The starting design is a 72-residue helical minibinder set against an ArnR1-like winged helix-turn-helix domain-containing protein from a Candidatus Bathyarchaeota archaeon. Every structure and binding outcome described here comes from computation, not experiment.

Target sequence, possibly a single domain of the protein: MGRRRSEVQILTDILNISLNGVKVTRLMYQSNLSYATLQKYLATTQKRGLIKKINNSDGSAEYFTTDRGKLLLDKLKEVTYVLR

Starting binder: NYIEKLRRAIRRMIRELRKRSKNPEIQRKLDYIERQLNRAERKERRSDEEDEEEIEEELDELLPELLYLSIQ

The binder rests mainly on its third helix. Its L63, P64 and L67 cover a largely hydrophobic surface formed by target E7, V8, L11, K75, L76 and V79. Further along, binder Y68 lies against target R48, L50 and L72, and binder I71 against target R68, L71, L72 and K75. Salt bridges join binder E57 to target R4 and binder E65 to target R48. From the first helix, L6 touches target L83 and K5 hydrogen-bonds to the backbone of target R84.

The first candidate changes the binder's E to P at position 61 and P to N at position 64. E61 only grazes target E7, while P64 sits on target E7 and L11. The pair is predicted to diminish binding. P61 makes no lasting contact, N64 trades packing for a hydrogen bond to E7, and binder L67 leaves target V79. Lost nonpolar contact and a new proline within the helix are both plausible causes.

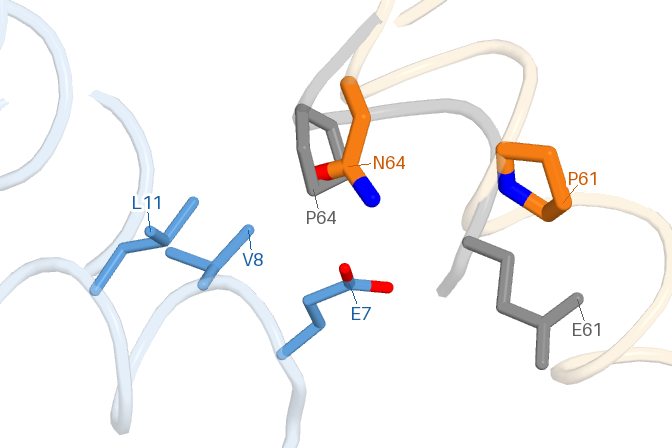
P to N at 64 and E to P at 61 beside target E7, V8 and L11, with old side chains gray, new ones orange and target residues blue. Dashes in these pictures mark polar contacts in a single prediction; the text goes by what most predictions agree on, which may be fewer bonds.

Next comes A to V at position 40, a second-helix site with no stable target contact. It scores level with the starting design. The valine also stays off the interface, and contacts appearing elsewhere, binder E56 with target R3 and binder D60 with target S6, bring no evident benefit.

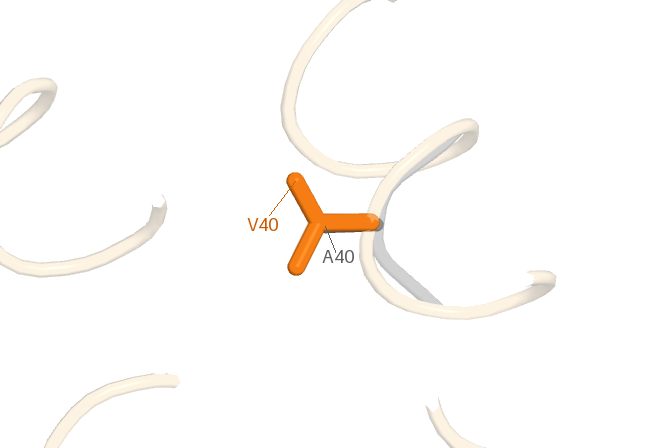
A to V at 40, with no target residue near enough to draw.

Another candidate combines E to I at position 65 with L to V at position 67. E65 pairs with target R48, and L67 spans target K75, L76 and V79. The result is a large predicted loss. I65 holds nothing, V67 reaches only target L72 and L76, and binder P64 slips off target L11. The shorter valine probably covers this surface poorly, though its effect cannot be separated from that of the missing salt bridge.

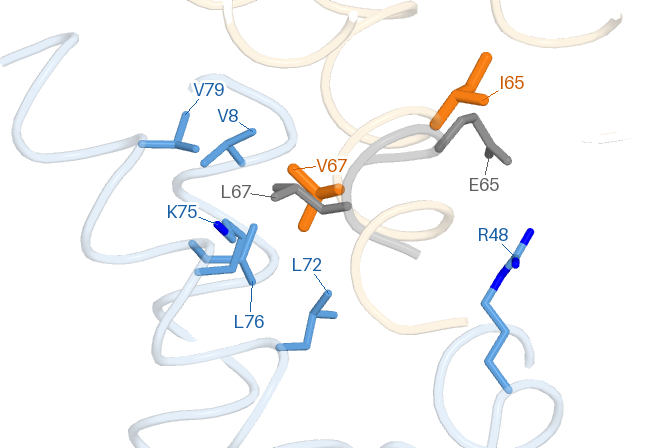
L to V at 67 and E to I at 65, with target V8, R48, L72, K75, L76 and V79.

A to P at position 9 comes with E to K at position 57. The alanine brushes target L83, and the glutamate bridges to target R4. This candidate scores below the starting design. P9 has no persistent contact and K57 hardly meets R4, although binder K5 and D60 find new hydrogen bonds to the target backbone. Reversing the charge beside an arginine could be responsible, as could proline disturbing the first helix.

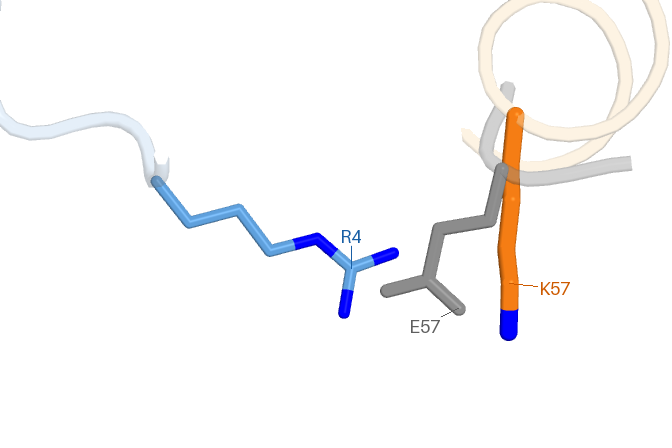
E to K at 57 beside target R4.

The next pair is A to D at position 9, at the edge of target L83, and E to K at position 65, the partner of target R48. Predicted binding falls sharply. The binder cannot be placed reliably, so there are no new contacts to read. An acid near a hydrophobic patch and a lysine facing an arginine may each be unfavorable.

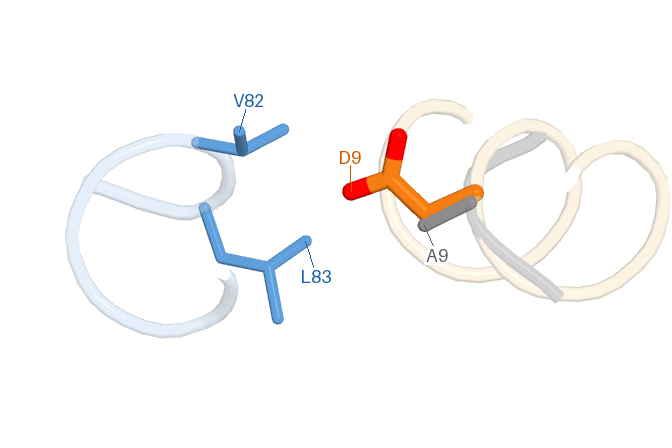
A to D at 9, overlaid on the starting design's pose, with target V82 and L83.

D to T at position 60 replaces a residue that lightly touches target S6 and E7. Predicted binding is essentially unchanged. The threonine skims S6, while binder P64 loses target L11 and binder L67 loses target V79. The aspartate seems to contribute little in this pose, and the starting design remains the current lead.

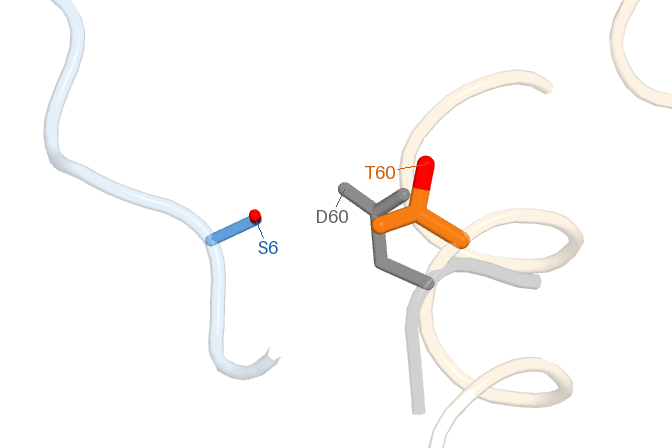
D to T at 60 beside target S6.

P to V at position 64 alters the residue lying on target E7 and L11. The change is predicted to boost binding and is carried forward. Valine keeps both partners and adds target V8. Binder D60 now settles on target S6 and hydrogen-bonds to the backbone of E7, despite nearing that residue's negative charge, while binder L67 loses target L76 and V79. Valine probably fills the nonpolar patch better, and it restores the backbone NH that proline lacks.

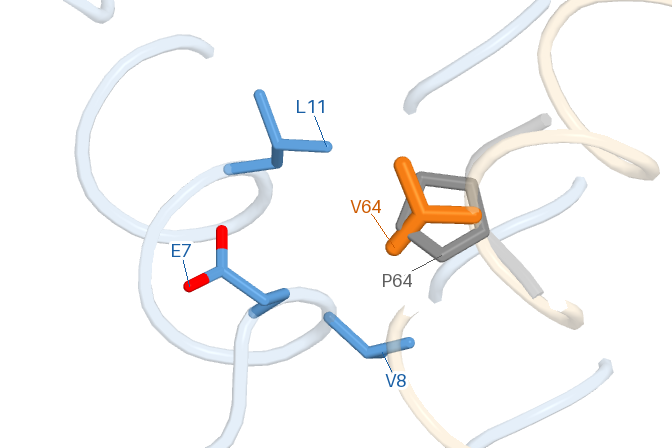
P to V at 64 with target E7, V8 and L11.

On this new lead, V to E at position 64 replaces the side chain covering target E7, V8 and L11. It scores far below the current lead. The glutamate gives up that packing and sits near the like charge of E7, and binder D60 loses its hold on target S6 and E7. Repulsion and lost hydrophobic contact are the likely reasons, and valine stays.

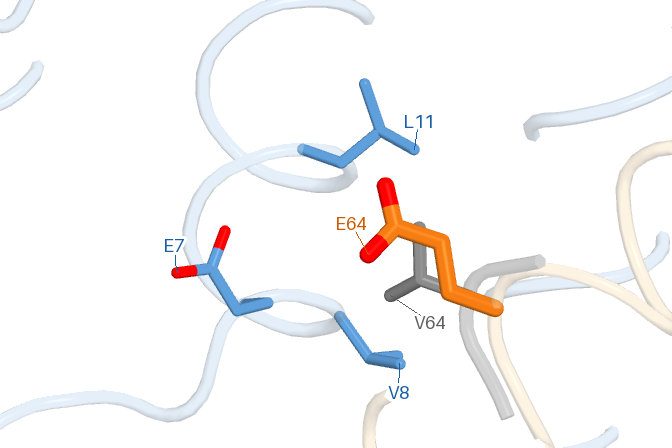
V to E at 64 with target E7, V8 and L11.

In the first helix, L to M at position 6 accompanies A to T at position 9. L6 rests on target L83, which A9 only just reaches. The outcome is a predicted gain, and both changes join the current lead. M6 stays on L83, and T9 grazes target V82 and L83. Binder L67 recovers target L76 and V79, and binder D60 adds a hydrogen bond to the backbone of target V8. Meanwhile, binder L63 leaves V8 and binder E65 loses its salt bridge to target R48. The pair may seat the binder better overall, but neither change can be credited alone.

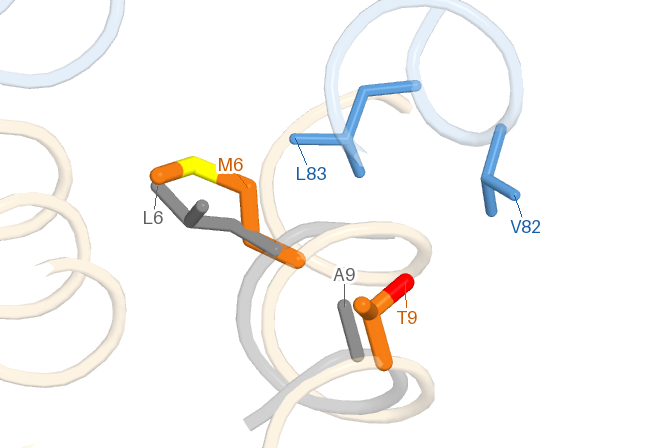
L to M at 6 and A to T at 9, with target V82 and L83.

The following candidate makes Y to R at position 2 and E to H at position 61. In the current lead, Y2 lies on target L83 and E61 has no regular partner. The two designs score about alike. R2 hydrogen-bonds to the backbone of L83 and H61 to target E7, but R2 also approaches the positive target R3. Such polar bonds may gain little over bonds to water.

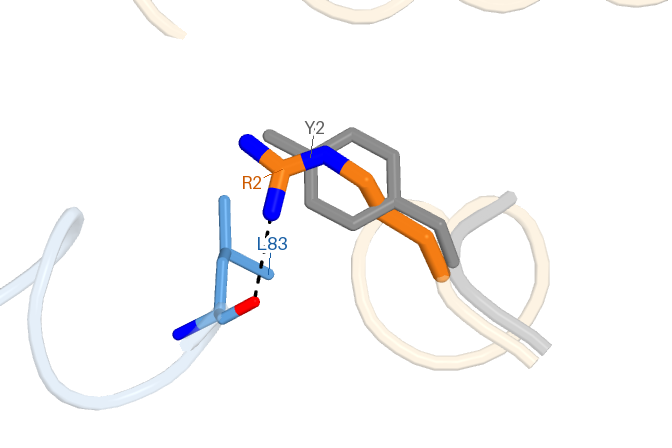
Y to R at 2 beside target L83.

Y to R at position 2 is then paired with Y to F at position 68. Binder Y2 touches target L83, and Y68 nestles among target L11, R48, L50 and L72. Predicted binding holds steady. R2 again bonds to the L83 backbone, and F68 keeps the tyrosine's partners, suggesting that the ring matters more than the hydroxyl.

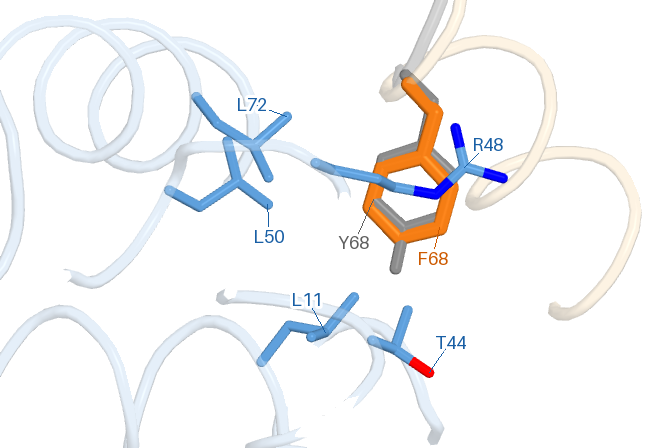
Y to F at 68 among target L11, T44, R48, L50 and L72.

D to Y at position 60 replaces an aspartate that now lies against target S6 and E7 and hydrogen-bonds to the backbone of E7 and V8. A predicted loss follows. Tyrosine contacts S6 and V8 without those bonds, and binder Y68 comes away from target L11. A small carboxylate suits the free backbone NH groups at the start of a target helix, which probably explains the cost. The earlier threonine replaced an aspartate that had not yet formed these bonds.

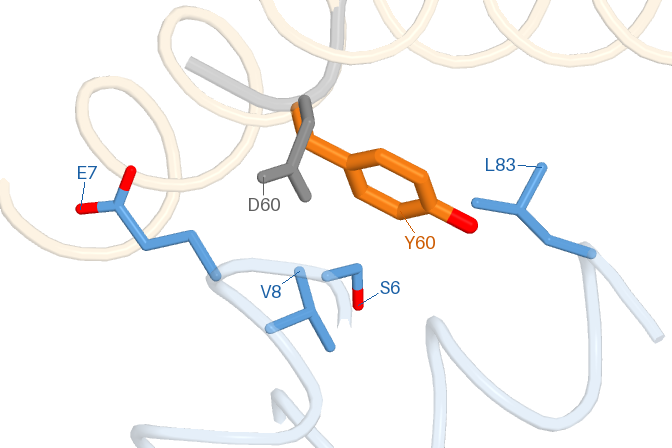
D to Y at 60 with target S6, E7, V8 and L83.

T to L at position 9 is tried with I to V at position 71. T9 skirts target V82 and L83, while I71 contacts target R68, L71, L72 and K75 and makes a backbone hydrogen bond to R68. There is no clear predicted difference. V71 preserves those interactions, L9 reaches target V79 and L83, and the bridge from binder E65 to target R48 returns. Both sites appear to allow some variation in size, and the added contacts bring no net advantage.

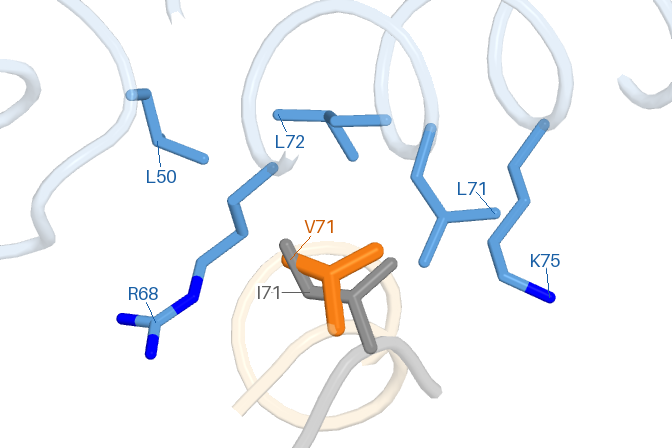
I to V at 71 with target L50, R68, L71, L72 and K75.

Another pairing is Y to V at position 2, which rests on target L83, and E to K at position 65, now only loosely beside target R48. It scores on a par with the current lead. V2 scarcely reaches L83, and K65 has no stable partner. This tolerance of lysine points toward aspartate 9 as the cause of the earlier large loss, although that design also had a salt bridge at 65 to lose.

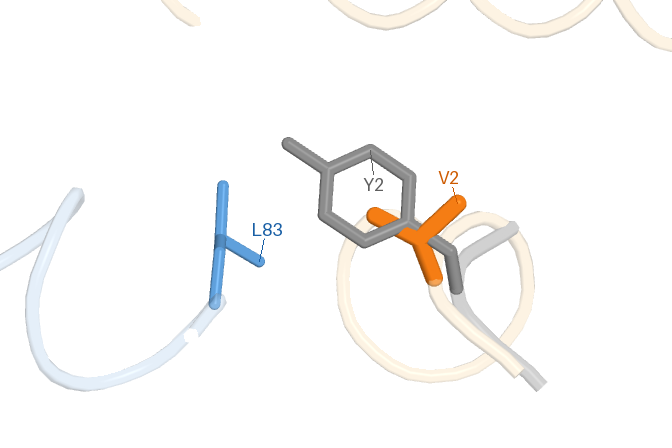
Y to V at 2 beside target L83.

E to Y at position 65 comes with L to W at position 67. E65 is marginal to target R48, whereas L67 lies across target K75, L76 and V79. The pair is predicted to diminish binding greatly, and no dependable bound arrangement emerges. Since position 65 has just accepted lysine, an oversized tryptophan at 67 is the likelier cause, though it is not tested alone.

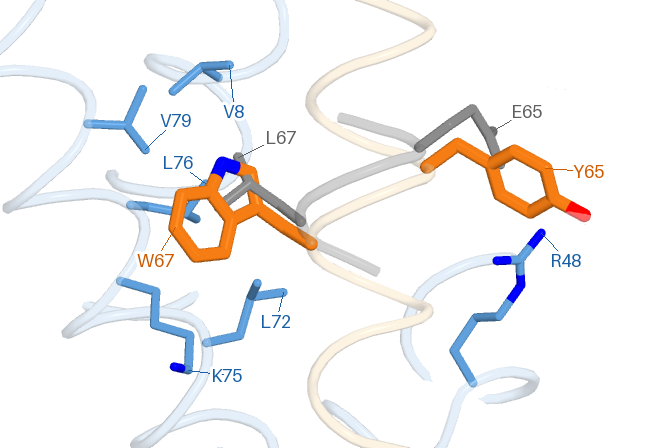
L to W at 67 and E to Y at 65, with target V8, R48, L72, K75, L76 and V79.

Y to F at position 2 removes the hydroxyl from the ring on target L83. The predicted effect is neutral. Phenylalanine keeps the contact, and the result agrees with the arginine and valine candidates in suggesting a permissive site.

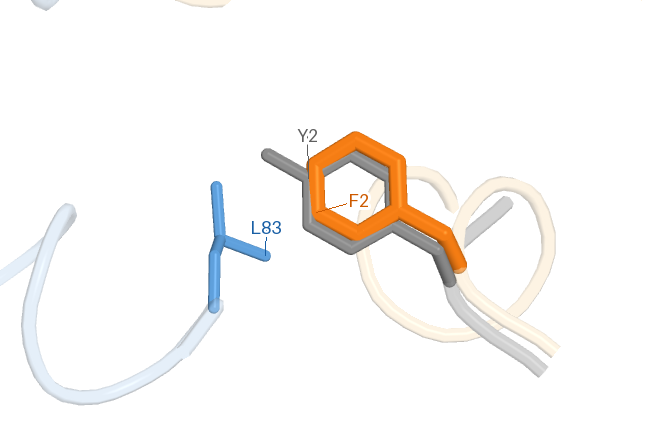
Y to F at 2 beside target L83.

D to S at position 60 is combined with L to R at position 63. D60 bonds to the backbone of target E7 and V8, and L63 sits against target V79. This candidate scores far below the current lead, and its placement is too uncertain to assign contacts. Arginine would bring a charge onto a hydrophobic surface, and serine may not reproduce the aspartate's bonds, so either could contribute.

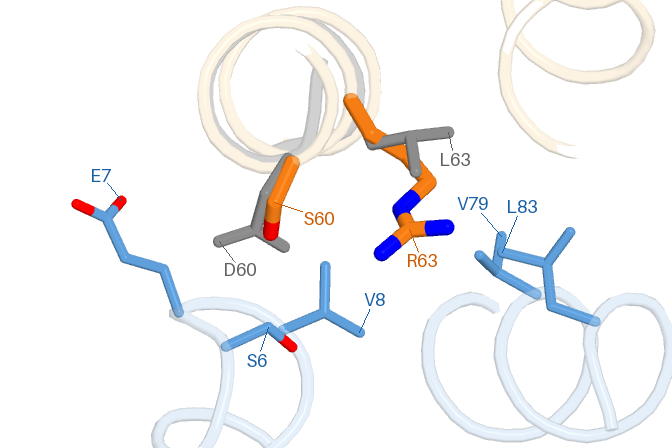
D to S at 60 and L to R at 63, with target S6, E7, V8, V79 and L83.

The best design overall carries L to M at position 6, A to T at position 9 and P to V at position 64. It scores far above the starting design, and its interface is predicted with confidence.

Final binder: NYIEKMRRTIRRMIRELRKRSKNPEIQRKLDYIERQLNRAERKERRSDEEDEEEIEEELDELLVELLYLSIQ

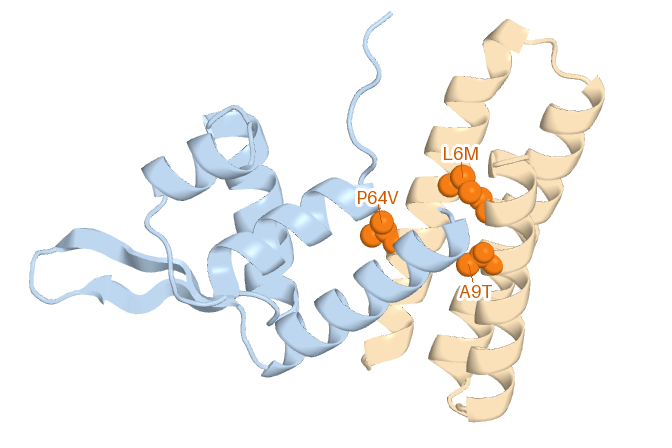
The whole final complex, with the target pale blue, the binder pale orange and side chains that differ from the start as orange spheres.

The predictions favor a binder helix that lays nonpolar side chains across target V8, L11, L72, L76 and V79. On the binder, that means leucine at 63 and 67, valine at 64, tyrosine or phenylalanine at 68, and isoleucine or valine at 71. Aspartate at 60 anchors this face to the backbone of target E7 and V8, and glutamates at 56 and 57 complement target R3 and R4. Near target L83, methionine at 6 and threonine at 9 are favored as a pair. Binder positions 2, 40 and 61 allow some freedom, as does 65 in the best design.

The clearest things to avoid are an acid at 64 and a bulky ring at 60. Paired changes also argue, less directly, against asparagine at 64, arginine at 63, a smaller or much larger residue at 67, lysine at 57, aspartate at 9, and proline at 9 or 61.